Client: My target is the YopX protein: MREIKYRGKRLDNGEWEYGDLLQYDDGSVCIGVHSKNYTDDGFNVGQYHHIAPVNEDTVGEYTGLKDRKGIAIYEGDVIRSPLSEDKTRPHRIFYHTGNAAFMGALVDRKELCYLRLDQDWIYKFGKEVIGNIHDNPELLKNE

My starting design is an 82-residue minibinder: GIVEIIIDPIGDYTTLIATLIDEDGNKTIFILDLREEDDKLIVDATKISSDGSVKKYTLELDKSEMDDPSAIMLKVVDKYLN

How does it sit?

Consultant: All structures and outcomes here are computed, with each effect judged from a predicted interface and nothing measured in a lab. The binder's first strand pairs with the target, Val3, Ile5 and Ile7 making backbone hydrogen bonds to target Leu112, Tyr114 and Arg116. On the binder's helix, Pro69 rests against target Trp121 and Phe125, Ser70 hydrogen-bonds to target His91, and Asp78 forms a salt bridge with target Arg109. This design is the template until a variant improves on it.

Client: What does I2M+I7M+D67A+L74M do to the binder?

Consultant: Ile2 grazes target Glu111, Ile7 lies against target Leu115, Asp67 hydrogen-bonds to target Ser84, and Leu74 contacts target Arg109 and Cys113. The variant brings a large predicted loss, with no reliable placement. Flexible methionines may fit less snugly than the branched residues they replace, but no single change can be blamed.

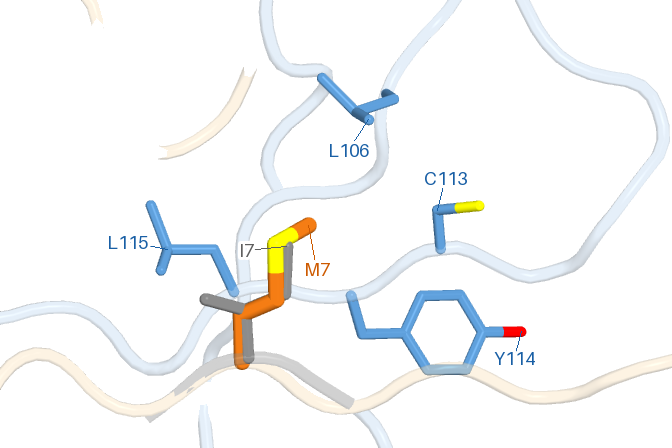
I7M is shown near target Leu106, Cys113, Tyr114 and Leu115, with the old side chain gray, the new one orange and target residues blue. The close-ups each come from a single predicted structure, whose polar contacts are dashed; the discussion ignores those that don't recur across predictions.

Client: And D12E?

Consultant: Asp12, in a binder loop, only brushes target Lys124. The modelled interaction stays about the same. Glutamate keeps the charge and finds no lasting partner, so its extra length probably matters little.

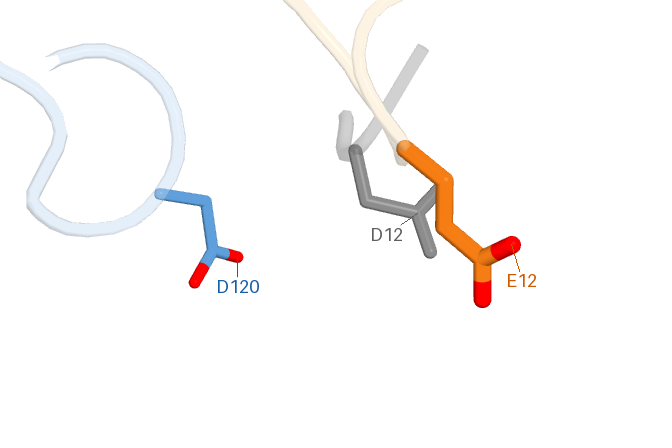
D12E is shown with target Asp120.

Client: How about I5Y+E65Q+D67W+A71Y?

Consultant: Ile5 packs against target Cys113 from the paired strand, Asp67 bonds to target Ser84, and Glu65 and Ala71 skim target Lys87. The modelled interaction gets weaker, and the binder's position becomes uncertain. The added aromatic bulk may crowd the interface, though the changes cannot be separated.

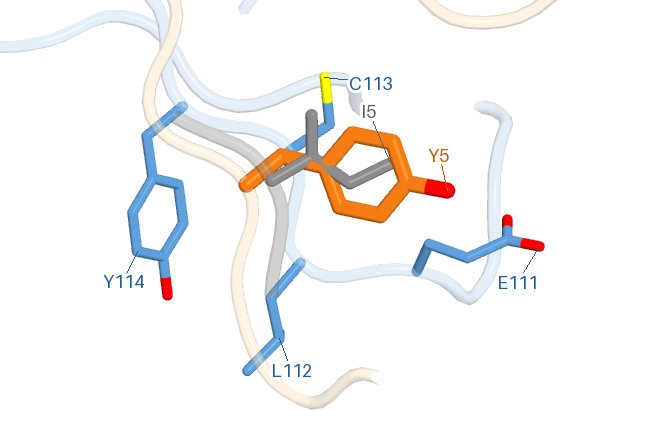
I5Y appears beside target Glu111, Leu112, Cys113 and Tyr114.

Client: What happens with L16F?

Consultant: Leu16, on the binder's second strand, has no regular contact with the target. The prediction is essentially unchanged. Phenylalanine makes none either, which probably explains the indifference.

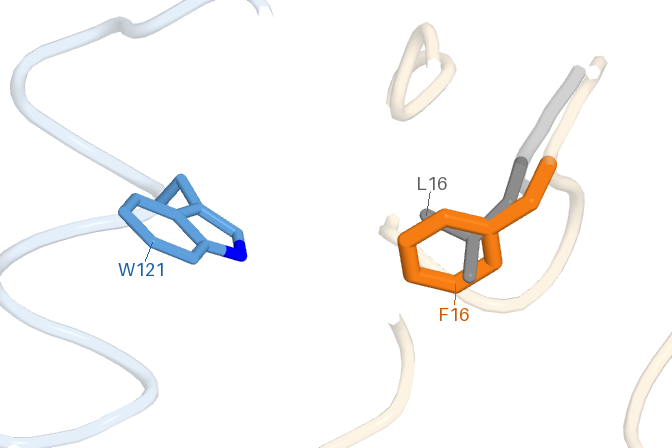
L16F is drawn with target Trp121.

Client: And D67E by itself?

Consultant: Asp67 reaches from the loop before the helix to hydrogen-bond with target Ser84. There is no appreciable predicted gain or loss. Glutamate merely brushes target Leu83, Ser84 and Phe125, suggesting that the bond is dispensable.

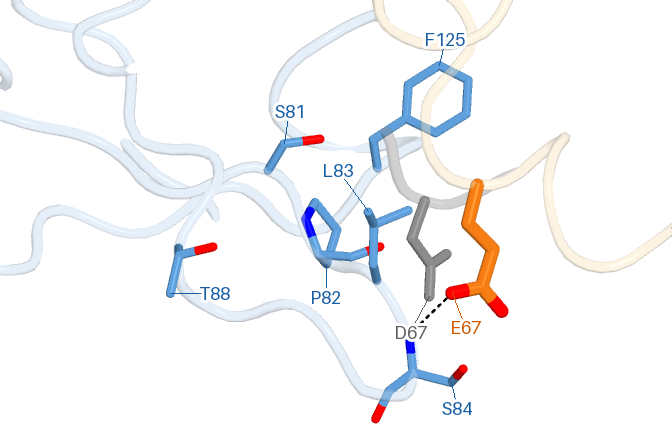
D67E appears among target Leu83, Ser84, Thr88 and Phe125.

Client: What about P9F?

Consultant: Pro9, on the first strand, lies against target Leu115 and Trp121. The modelled interaction holds about level. Phenylalanine touches the same pair, while binder Asp67 loses its bond to target Ser84. This hydrophobic patch seems to accept either ring without rewarding the larger one.

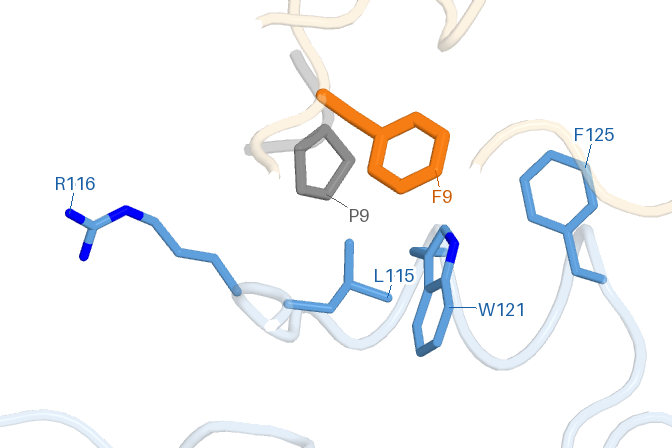
P9F is shown with target Leu115, Arg116, Trp121 and Phe125.

Client: How does I2V+I7E fare?

Consultant: Ile2 lightly touches target Glu111, while Ile7 pairs with the target strand and covers its Leu115. The predicted loss is large, and no dependable arrangement emerges. Burying a charge against leucine is a plausible cause, although I7E is not isolated here.

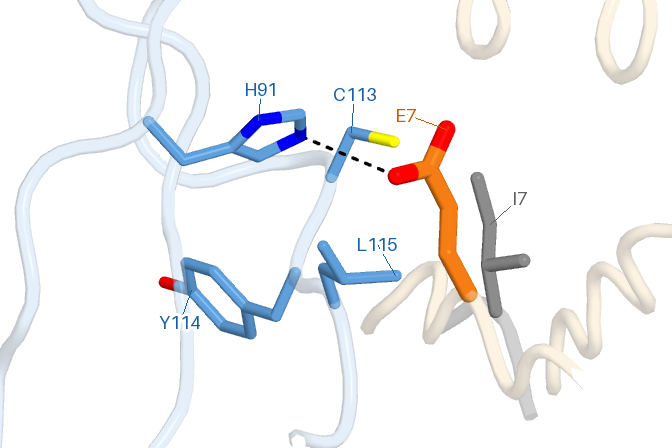
I7E is drawn near target His91, Cys113, Tyr114 and Leu115.

Client: And I2Q+D67L+P69N+L74S?

Consultant: Ile2 skims target Glu111, and Asp67 bonds to target Ser84. On the helix, Pro69 meets target Trp121 and Phe125, and Leu74 meets target Arg109 and Cys113. The modelled interaction becomes far weaker, leaving the binder without a trustworthy position. Making the helix's nonpolar contacts polar could be responsible, but the other changes may contribute.

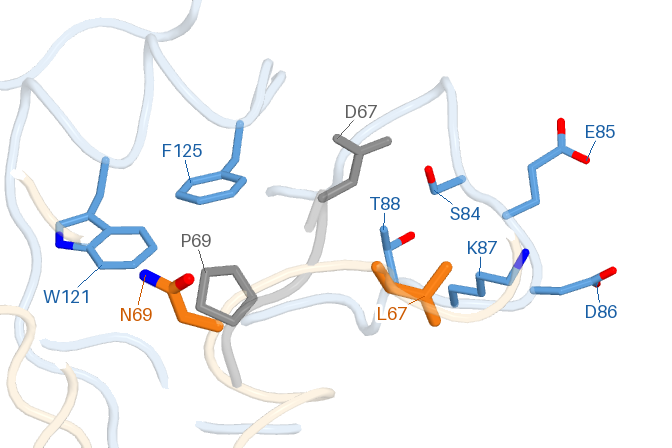
D67L and P69N appear near target Ser84, Thr88, Trp121 and Phe125, with the variant laid onto the earlier design's pose.

Client: What does D8G do?

Consultant: Asp8, on the first strand, forms a salt bridge with target Arg116. The prediction hardly moves. Glycine only grazes that arginine, but binder Ile5, Ile6 and Ile10 pick up packing against target Glu111, Arg116 and Trp121, respectively. Binder Pro9 loses target Leu115, and Asp67 its hydrogen bond. These shifts may cancel, or the salt bridge may be worth little.

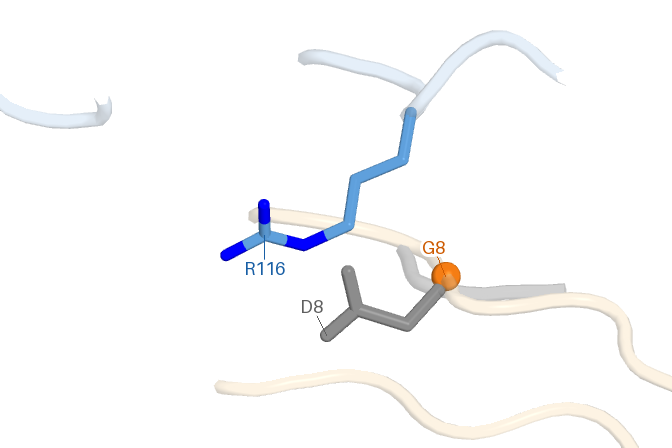
D8G is shown beside target Arg116.

Client: And D67Y?

Consultant: Again this replaces the aspartate bonded to target Ser84. The modelled interaction is much as before. Tyrosine rests on target Leu83 and Ser84, binder Ile5 gains contact with target Glu111, and binder Glu4 loses it with target Leu112. This loop position apparently has room for quite different side chains.

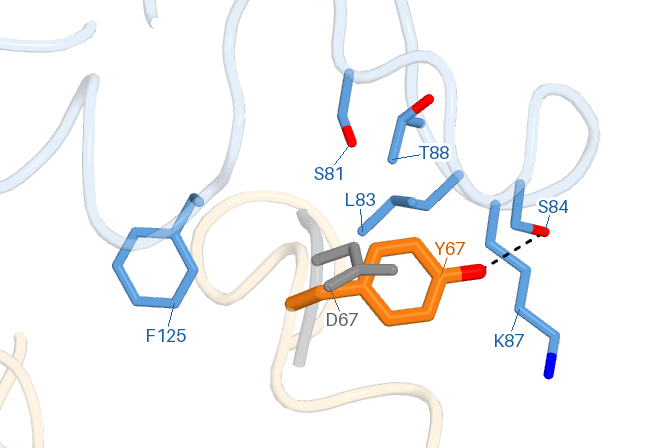
D67Y appears with target Leu83, Ser84, Lys87, Thr88 and Phe125.

Client: What about P69K?

Consultant: Pro69 sits at the start of the helix, against target Trp121 and Phe125. The result is a predicted loss, with a placement too uncertain to read contacts from. Those aromatic rings probably suit compact, nonpolar proline better than a long charged chain, and proline may also help start the helix.

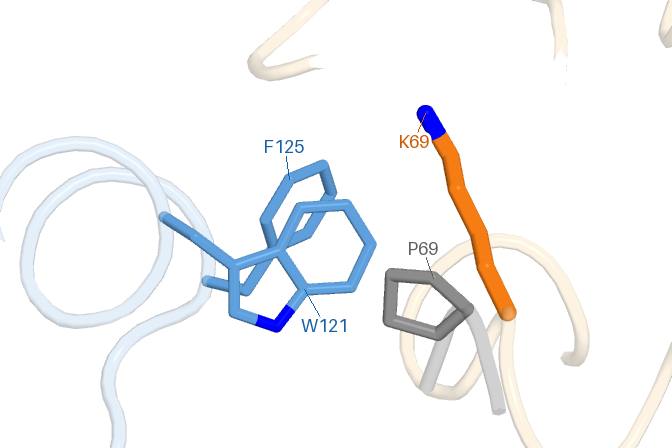
P69K is drawn with target Trp121 and Phe125.

Client: What about A71E?

Consultant: Ala71, on the helix, just reaches target Lys87. The modelled interaction gets stronger. Glutamate packs against target Thr88, hydrogen-bonds to the backbone of target Arg89 and forms a salt bridge with its side chain. Its reach and negative charge seem to suit this basic loop. This variant becomes the template.

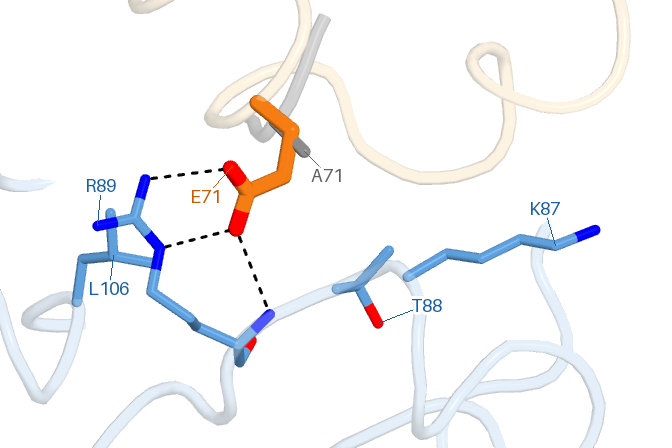
A71E is shown near target Lys87, Thr88, Arg89 and Leu106.

Client: How does Y13D+D68Y do on that template?

Consultant: Both are loop residues: Tyr13 leans on target Lys124, while Asp68 touches target Thr88 and forms a salt bridge with target Lys127. Together the changes give a predicted loss. Asp13 has no stable partner, and Tyr68 meets target Lys87 and Thr88 without the salt bridge. Binder Pro9 gains packing on target Arg116 and Trp121, but contacts with target Ser84, His91 and Cys113 disappear. The helix may sit less well, and either change could be the cause.

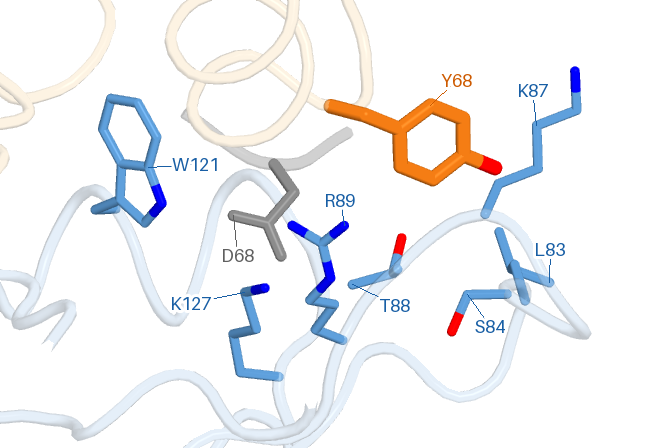
D68Y appears among target Lys87, Thr88, Arg89 and Lys127.

Client: And I2Y?

Consultant: Ile2, just before the first strand, makes glancing contact with target Glu111. Here the modelled interaction weakens. Tyrosine lies against target Leu112, and binder Asp67 loses its bond to target Ser84. Other variants shed that bond harmlessly, so the contacts don't explain this result.

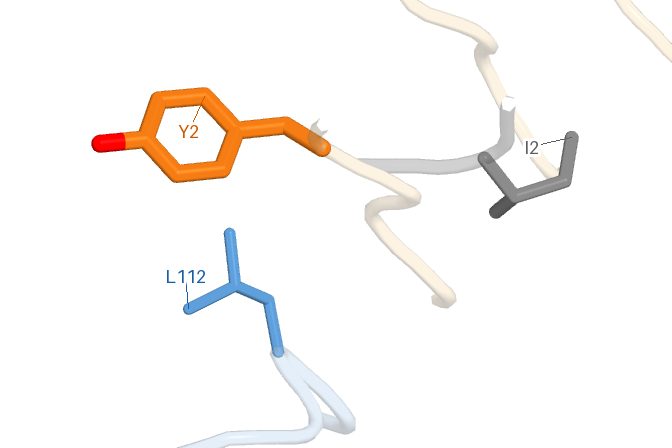
I2Y is shown with target Leu112, the old binder laid onto the new pose.

Client: What comes of E4V+A18G?

Consultant: Glu4 hydrogen-bonds to target His96 and lies across target Leu112 and Tyr114, while Ala18, on the second strand, has no settled target contact. The pair yields a predicted gain, and both changes join the template. Val4 keeps the packing without the hydrogen bond, and Gly18 stays out of contact. Binder Pro9 gains target Arg116 and Trp121, while binder Asp12 loses a backbone hydrogen bond to target Lys124. Valine favors strands and plausibly suits these nonpolar neighbors, but its effect cannot be separated from the glycine's.

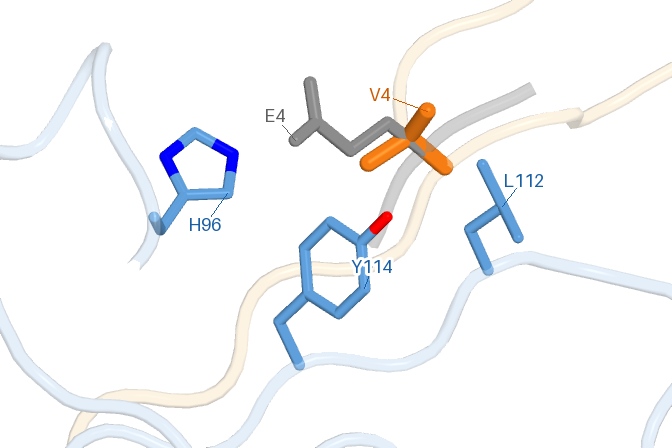
E4V is drawn beside target His96, Leu112 and Tyr114.

Client: And V3I+I6F+I21T+D67T?

Consultant: Val3 pairs with the backbone of target Leu112, and Ile6 skims target Asn99, Met103 and Tyr114. Ile21, on the second strand, has no consistent target partner, and Asp67 bonds to target Ser84. The modelled interaction grows stronger, so all these changes are carried forward. Ile3 keeps the pairing, Phe6 packs against target His96, Met103 and Tyr114, and Thr67 hydrogen-bonds to target Thr88. Thr21 remains uninvolved, and binder Ile2 settles onto target Glu111. The phenylalanine ring may fill space that isoleucine scarcely reaches, though the credit belongs to the group.

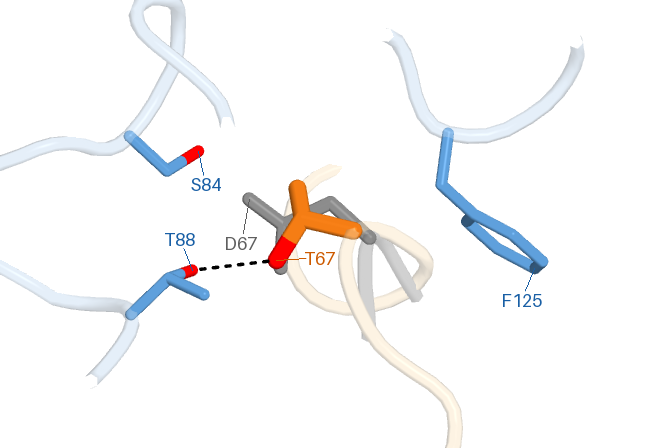
D67T appears with target Ser84, Thr88 and Phe125.

Client: Which design is best overall?

Consultant: The one carrying V3I+E4V+I6F+A18G+I21T+D67T+A71E, which shows a large predicted gain over the start and a confidently modelled interface.

Its sequence is: GIIVIFIDPIGDYTTLIGTLTDEDGNKTIFILDLREEDDKLIVDATKISSDGSVKKYTLELDKSEMTDPSEIMLKVVDKYLN

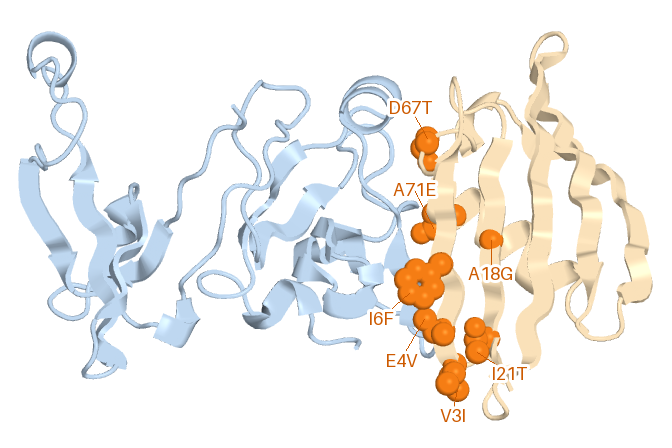
The whole final complex is shown with the target pale blue, the binder pale orange and side chains that differ from the start as orange spheres.

Client: So what does this target want from a binder?

Consultant: The predictions favor a strand whose positions 3, 5 and 7 pair with the backbone of target Leu112, Tyr114 and Arg116. In the best design, positions 3, 4, 5 and 7 are branched and hydrophobic, and an aromatic ring at 6 faces target His96, Met103 and Tyr114. Proline or phenylalanine at 9 can cover target Leu115 and Trp121.

On the helix, they favor proline at 69 against target Trp121 and Phe125, and glutamate at 71 for target Arg89, the only predicted gain traced to a single change. Binder Tyr13, Asp68 and Leu74 look worth keeping, though that evidence comes from combined changes. Binder Ser70 and Asp78 also make polar contacts, but their value is untested. Positions 8, 12, 16 and 67 tolerate the single changes tried.

The predictions argue against lysine at 69 and tyrosine at 2. Less certainly, they also disfavor methionine or a negative charge at 7, a bulky ring at 5, and methionine or serine at 74.